Biochemist: The target is a Paenibacillus peptide-methionine (S)-S-oxide reductase, and the design is a 64-residue minibinder.

Target: MSTQHTEYRSQSDEQLTLAMGCFWSPEALFGQFTGVIQTATGYAGGTTSHPTYRELGDHSESIEMTFHPQEISLEQLLCCFWDNHRPDAINGYKGRQYMSILFYRNQQQYEVILRVQQQYAPESLSTEIVPYTDFTEAEERHQKYYLQRKPELFKGWVDHLGNHENLFHSTIGTRLNALSKGHMTWADIIKEWENKELQHVAKRQRHNILEWIQQSSTND

Starting binder: RRLTLDEAKRLYLRRYKAYQAAAKRVVIQGDGSPASVRAYRRTQRQFRRARRRFFRMAERARRQ

In silico complex, binder last:
Amino acid sequence: MSTQHTEYRSQSDEQLTLAMGCFWSPEALFGQFTGVIQTATGYAGGTTSHPTYRELGDHSESIEMTFHPQEISLEQLLCCFWDNHRPDAINGYKGRQYMSILFYRNQQQYEVILRVQQQYAPESLSTEIVPYTDFTEAEERHQKYYLQRKPELFKGWVDHLGNHENLFHSTIGTRLNALSKGHMTWADIIKEWENKELQHVAKRQRHNILEWIQQSSTND
Amino acid sequence: RRLTLDEAKRLYLRRYKAYQAAAKRVVIQGDGSPASVRAYRRTQRQFRRARRRFFRMAERARRQ
């Protein structure tokens, strides 16, 4: 556990990269779902190299997630995307900082994106649907933003997992961020990690994580 | 010669549609012909240029 973050072991796991405004809230939003393995905030969609928060260029604030498609489908994630922002109401006063964008990696993602768009906003041009090219992870202060605003919980889990990097790239880190934003309860997290049918975490890691979840829920 | 904000938005959206179609042909359908690859590169540049113009103009208009 402490020498590595939660391992990502399925060959069929997929990635989705999207923008839907400020990247703090969607990282927490998507972090609540069983089947979402990892999230990161970052920058995508522009042309400049090495974007940062202060030197964003023409990139947009984006998130990238890894998910297990047997536990959550691309279609479900895309429904969440359209249900949770107004593409025509996103206004960026700093160029393209806040945009509605879906980045497709292959034909299957492209076709699913168009199918879901047909249900939500047929013929709309307010969401850019473009090929994936690159994603630059944002600075540490932007990862798991809501979790970091609970310093005792954050520090306790960093210590348990060994370092910040292990927490930021772990599955449990996504759930704790969602919890901290108010999308989940401790009961939701405990129920998920008690479920022996979920295959995204090794059995030994599941037991260790569950024990610390239970301790954290009593202490906070 | 100067575009209005509305004209810049329409140009940006028109260039987006052209880029989207060319990207579909090359990236999704696998059309590697020289003509299709050239169209993909051309529409991508045109889209990025129109995009930069429109968002720059929109930002300037909001400050006034």

How does it sit?

Structural biologist: Helix 1 lies along the target's Glu128 to Pro131 strand and reaches its Tyr110. Helix 2 meets the target's loops around Thr47, Asp58 and Arg96. However plausible, all structures and binding effects here are predictions, not measurements. Each round edits the best design so far, called the template.

Biochemist: Lys17Arg and Lys24Met change helix 1 lysines resting on target Leu125 and Tyr110, respectively. Is the variant predicted to improve on the template?

Structural biologist: No, it is a step backward. It has no reliable placement, so contacts cannot explain why.

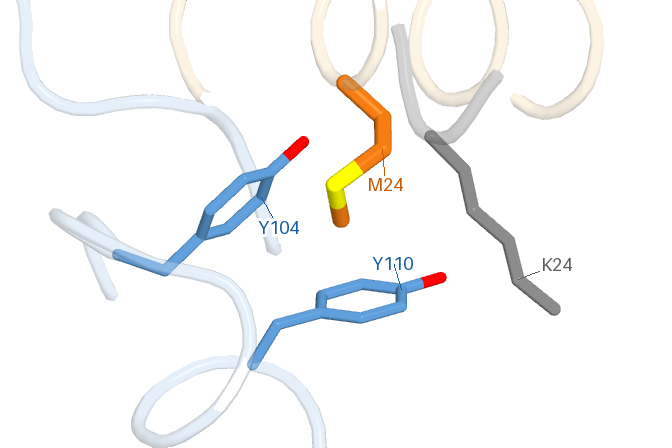
Lys24Met near target Tyr104 and Tyr110, with the old side chain gray, the new one orange and target residues blue. These views use one predicted model apiece and draw its polar contacts as dashes; the text follows the consensus of the predictions, so the two can differ.

Biochemist: Tyr12Met removes a hydrogen bond to target Glu128, and Lys24Ala trims the side chain on target Tyr110. Where does this land?

Structural biologist: Far below the template, with no convincing predicted pose. Giving up a hydrogen bond and packing surface together may undermine helix 1.

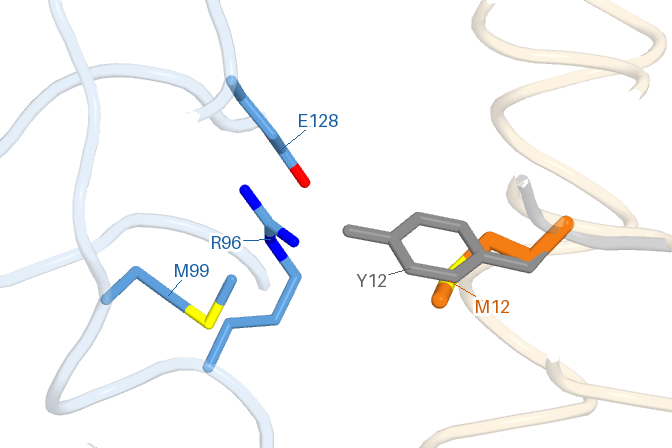
Tyr12Met, overlaid on the template's pose, near target Arg96, Met99 and Glu128.

Biochemist: In helix 2, Phe47 grazes target Glu128, and Glu59 the target's Tyr93 to Gly95 loop. Is Phe47Gln with Glu59Asp neutral?

Structural biologist: No, it is predicted to be very detrimental. The pose becomes uncertain, which such faint contacts hardly explain, though aspartate generally suits helices less than glutamate.

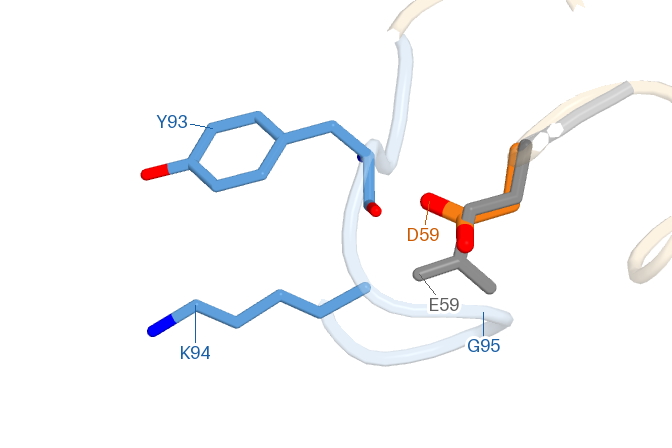
Glu59Asp, overlaid on the template's pose, beside target Tyr93, Lys94 and Gly95.

Biochemist: Lys24Phe replaces the lysine on target Tyr110, and Phe47Tyr adds a hydroxyl to the ring skimming target Glu128. Verdict?

Structural biologist: Beneficial, as modelled, so both enter the template. Phe24 lies against target Tyr110, and Tyr47 hydrogen-bonds to target Glu128. Target Gly92 gains contact with binder Phe55 but loses its hydrogen bond to binder Arg62. Aromatic packing, the hydroxyl's bond to a carboxylate, or both could explain the gain.

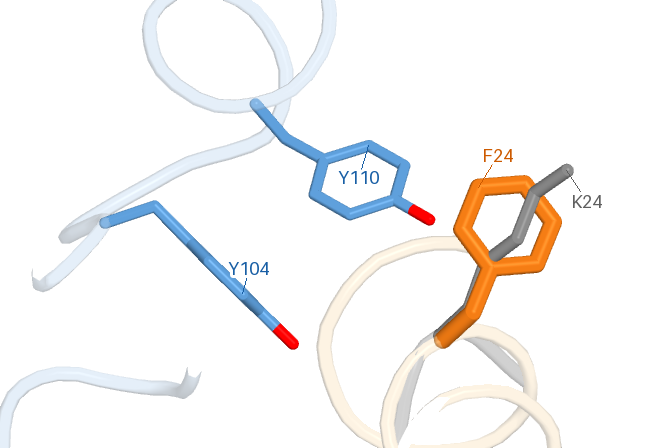
Lys24Phe beside target Tyr104 and Tyr110.

Biochemist: Ala23Gly and Phe24Ser shrink residues touching target Pro131 and Tyr110. Tighter or looser?

Structural biologist: Much looser, by prediction. Both new residues only brush the target, and binder Lys17 leaves target Leu125. Lost nonpolar surface is a likely cause, and glycine may also destabilize the helix.

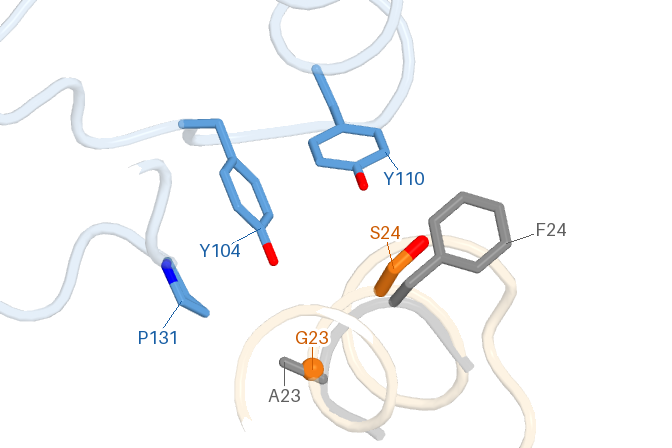
Phe24Ser and Ala23Gly near target Tyr104, Tyr110 and Pro131.

Biochemist: Arg48 rests on target Thr47, while Arg62 now touches target Tyr93 and Lys94, hydrogen-bonding to the former's backbone. Is Arg48Lys with Arg62Lys a predicted improvement?

Structural biologist: No, a setback. The lysines still touch target Thr47 and Tyr93, but the backbone bond and Lys94 contact disappear. Charge is conserved, so arginine's reach and multiple hydrogen-bond donors may matter.

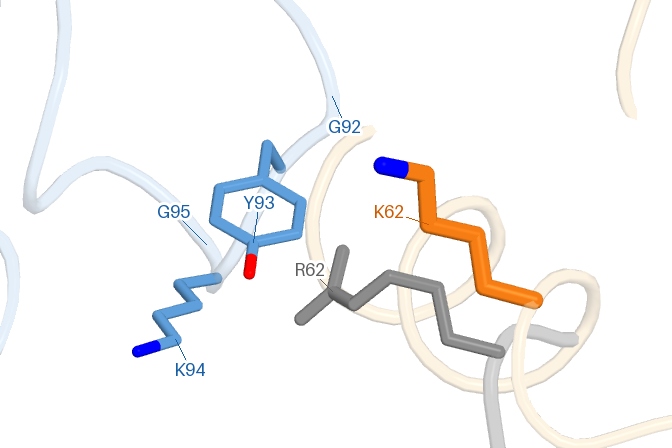
Arg62Lys beside the target's Gly92 to Gly95 loop.

Biochemist: Arg51 bonds to the target's Gly45 backbone, forms a salt bridge with its Asp58 and lies against its like-charged Arg96. Where does Arg51Asn land, paired with Arg62Tyr at the contact with target Tyr93 and Lys94?

Structural biologist: Far below the template in the predictions. Asn51 touches target Arg96 and bonds to target Glu128, while binder Tyr62 and Glu59 meet target Tyr93. That apparently cannot repay losing the salt bridge and both arginines' backbone bonds.

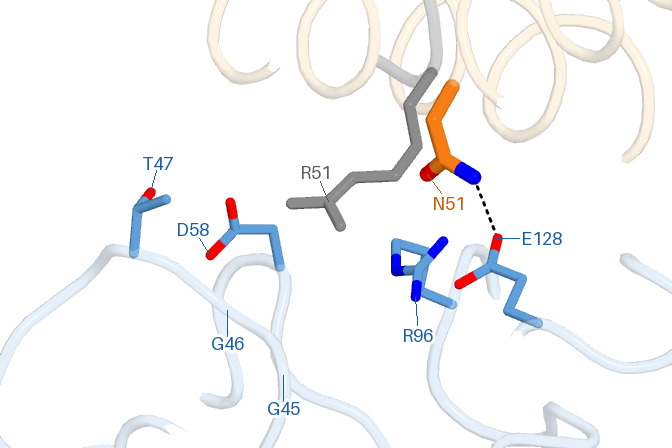
Arg51Asn among target Gly45, Asp58, Arg96 and Glu128.

Biochemist: Tyr16 and Lys17 both touch target Leu125, and the tyrosine also covers target Glu128 and bonds to the target's Ile129 backbone. Is Tyr16Arg with Lys17Leu neutral?

Structural biologist: No, the computed effect is strongly detrimental, leaving no dependable pose. A flexible, charged arginine may replace the ring's packing poorly, though the leucine could contribute.

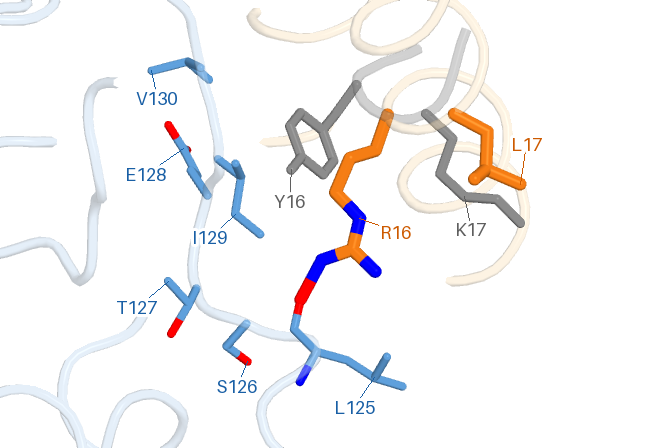
Tyr16Arg and Lys17Leu along target Leu125 to Val130.

Biochemist: Tyr12Lys and Tyr47Phe remove hydroxyls bonded to target Glu128, with Tyr12 also bonding to target Arg96 here. Verdict?

Structural biologist: Very detrimental in the model, with placement unresolved. The starting design manages with Phe47, so the trouble probably lies with Lys12 or with losing both hydroxyls.

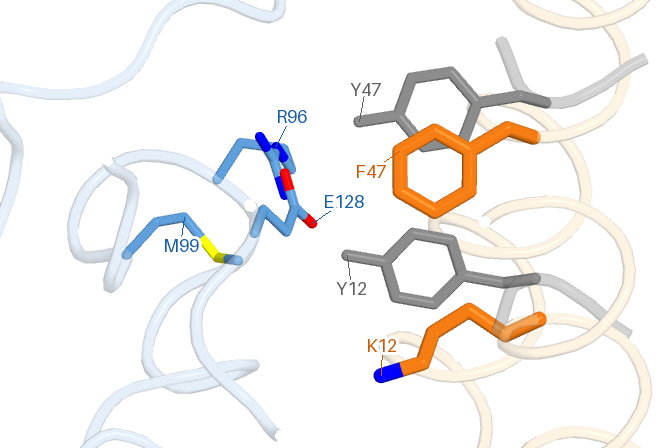
Tyr47Phe and Tyr12Lys near target Arg96, Met99 and Glu128.

Biochemist: Val27 touches target Pro131, and Ile28 meets target Tyr104, Asn106 and Gln107. Tighter or looser after Val27Gln and Ile28Leu?

Structural biologist: Tighter, as predicted, and both are carried forward. The old contacts hold, Leu28 also reaches target Tyr110, and binder Gln20 gains a hydrogen bond to the target's Ile129 backbone. Replacing beta-branched residues may favor the helix and improve its fit, but neither edit is isolated.

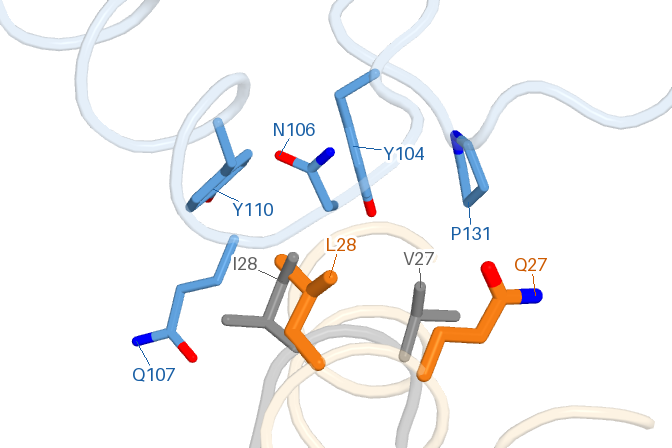
Ile28Leu and Val27Gln near target Tyr104, Gln107, Tyr110 and Pro131.

Biochemist: Tyr16Ser and Gln20His change both residues bonded to the target's Ile129 backbone. Is an improvement expected?

Structural biologist: No, a large step backward, without a trustworthy pose. Serine is probably too short to cover target Glu128, and histidine may not reproduce glutamine's bond.

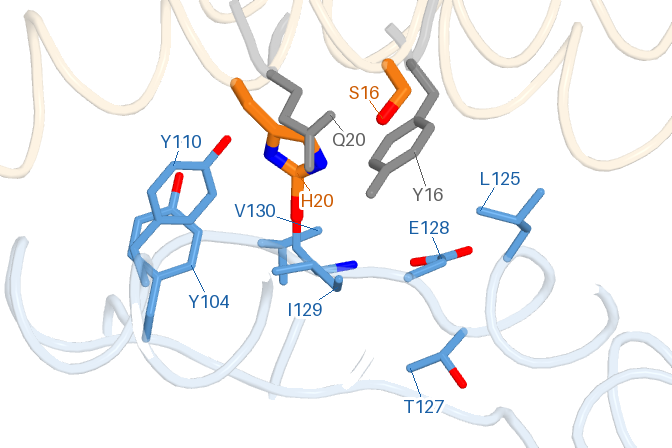
Gln20His and Tyr16Ser near target Tyr110, Glu128 and Ile129.

Biochemist: Arg48Glu reverses the charge on the residue touching target Thr47, and Arg51Leu removes the partner of target Gly45 and Asp58. Where does this land?

Structural biologist: Far below the template, and the predicted arrangement is uncertain. Making this face more negative may be unfavorable near the acidic target Asp58.

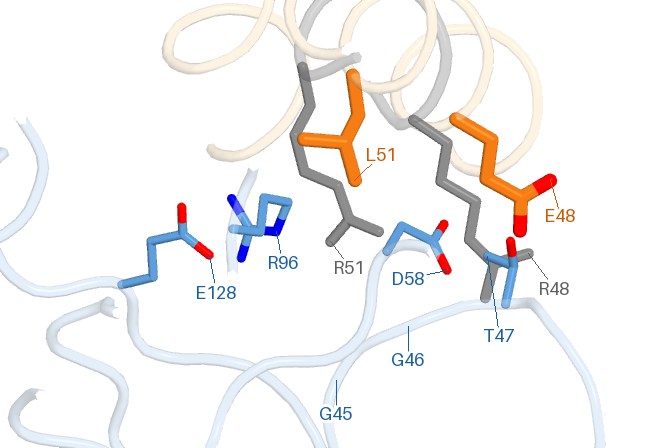
Arg51Leu and Arg48Glu near target Gly45, Thr47, Asp58 and Arg96.

Biochemist: Tyr16Trp enlarges the ring at target Glu128 and Ile129, while Phe55Leu removes the one against target Gly92, Arg96 and Met99. Is that neutral?

Structural biologist: No, it is predicted to be highly detrimental, and no clear pose emerges. Tryptophan may crowd the strand, or leucine may leave the loop poorly covered.

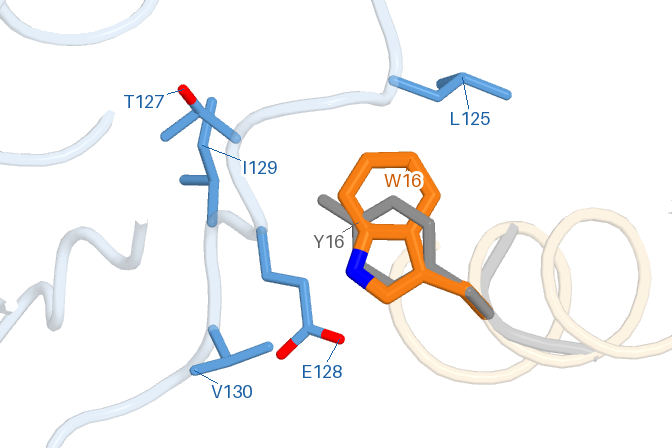
Tyr16Trp, overlaid on the template's pose, near target Leu125, Glu128 and Ile129.

Biochemist: Tyr47His changes a hydrogen-bond partner of target Glu128, and Phe55Asp replaces the ring on target Gly92, Arg96 and Met99. Verdict?

Structural biologist: Strongly detrimental by computation, with no settled placement. Aspartate probably substitutes badly for a broad nonpolar surface, even beside an arginine, and histidine lacks tyrosine's reach.

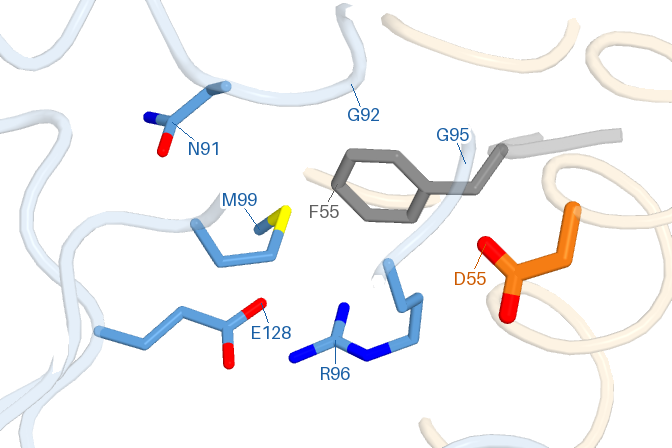
Phe55Asp among target Gly92, Gly95, Arg96 and Met99.

Biochemist: Phe24Tyr adds a hydroxyl to the ring on target Tyr110, and Arg56Lys changes a helix 2 residue with no lasting target contact. Tighter or looser?

Structural biologist: Predicted tighter, making this the template. Tyr24 stays against target Tyr110, and Lys56 finds no regular partner either. The contacts do not explain the gain.

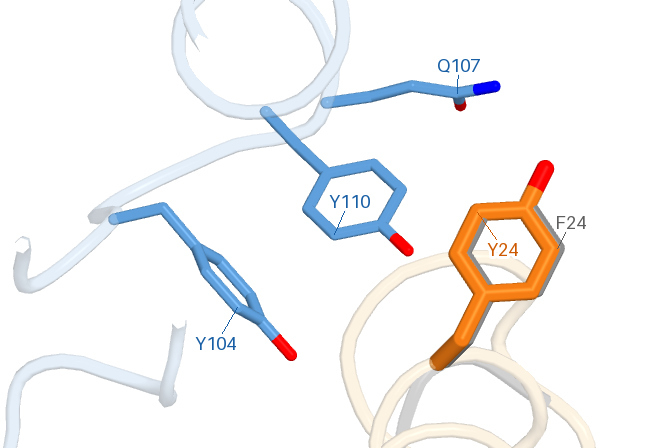
Phe24Tyr near target Tyr104, Gln107 and Tyr110.

Biochemist: Leu13Arg and Tyr24Arg put charges where the binder meets target Leu125 and Tyr110. Is this predicted to beat the template?

Structural biologist: No, it falls far behind. Arg24 touches target Tyr110 and even hydrogen-bonds to it, but Arg13 has no stable contact. The new bond seemingly cannot offset losing the leucine's packing and the aromatic ring.

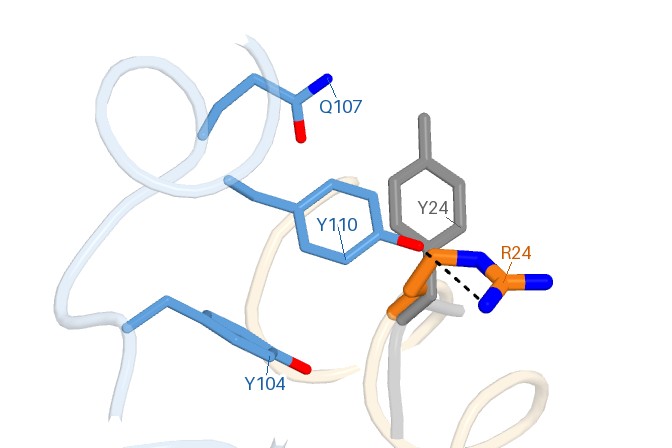
Tyr24Arg near target Tyr104, Gln107 and Tyr110.

Biochemist: Tyr16Asn and Lys17Pro alter the pair on target Leu125, including the ring contacting target Glu128 and Ile129. Where does that land?

Structural biologist: Far below, with no credible modelled pose. Proline likely disrupts helix 1, and asparagine offers little nonpolar surface.

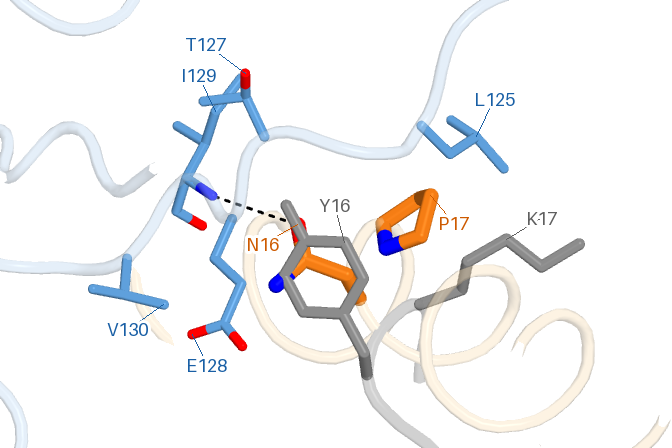
Tyr16Asn and Lys17Pro near target Leu125, Glu128 and Ile129.

Biochemist: Tyr16Met replaces that same ring, and Arg51Phe gives up the bonds to target Gly45 and Asp58. Is this neutral?

Structural biologist: Yes, roughly neutral for predicted binding, so the template stays. Met16 covers target Glu128 without the backbone bond, and Phe51 nestles against target Gly92, Gly95, Arg96 and Met99. Binder Lys9 gains a salt bridge to target Asp88, and binder Gln20 bonds to target Tyr110 and leans on target Ile129, while contacts with target Leu125 and Thr47 vanish. The new interactions plausibly balance the losses.

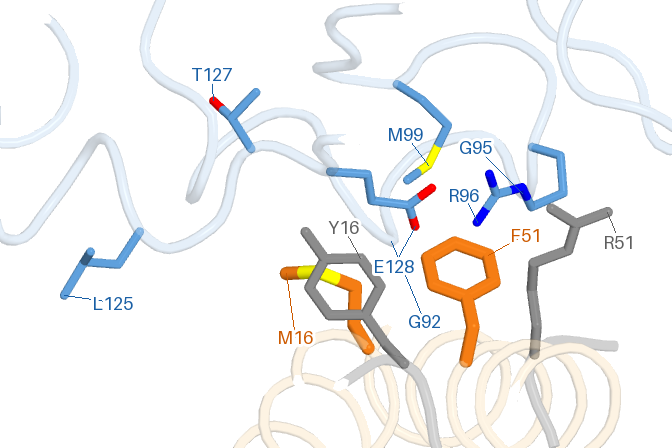
Arg51Phe and Tyr16Met near target Gly92, Arg96, Met99 and Glu128.

Biochemist: Which design comes out best overall?

Structural biologist: The one carrying Lys24Tyr, Val27Gln, Ile28Leu, Phe47Tyr and Arg56Lys. It is predicted to be far better than the start, with a confidently modelled interface.

Final binder: RRLTLDEAKRLYLRRYKAYQAAAYRVQLQGDGSPASVRAYRRTQRQYRRARRRFFKMAERARRQ

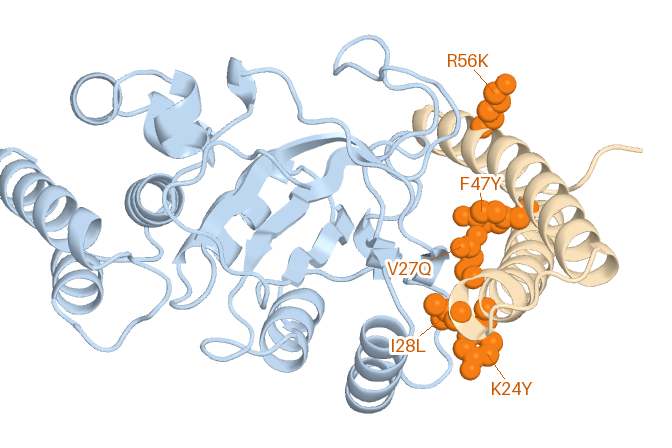
The final complex, with the target pale blue, the binder pale orange and side chains that differ from the start as orange spheres.

Biochemist: What does this target want from a binder?

Structural biologist: The edits come in pairs, so single-position preferences are inferences. Along the target's strand, the predictions favor hydrogen-bonding side chains: binder Tyr12 and Tyr47 for target Glu128, and binder Tyr16 and Gln20 for the target's Ile129 backbone. Packing flanks these, with binder Leu13 and Lys17 on target Leu125, and binder Tyr19, Ala23 and Gln27 on target Pro131. At target Tyr110, they favor an aromatic ring at binder position 24, with leucine at 28.

On helix 2, they favor Phe55 against the target's Arg96 loop and arginines at 48, 51 and 62, although phenylalanine at 51 with methionine at 16 does about as well. They disfavor variants that trade packing residues for small or charged ones, strip the hydroxyls facing target Glu128, make helix 2's contact face acidic, or put glycine or proline into helix 1.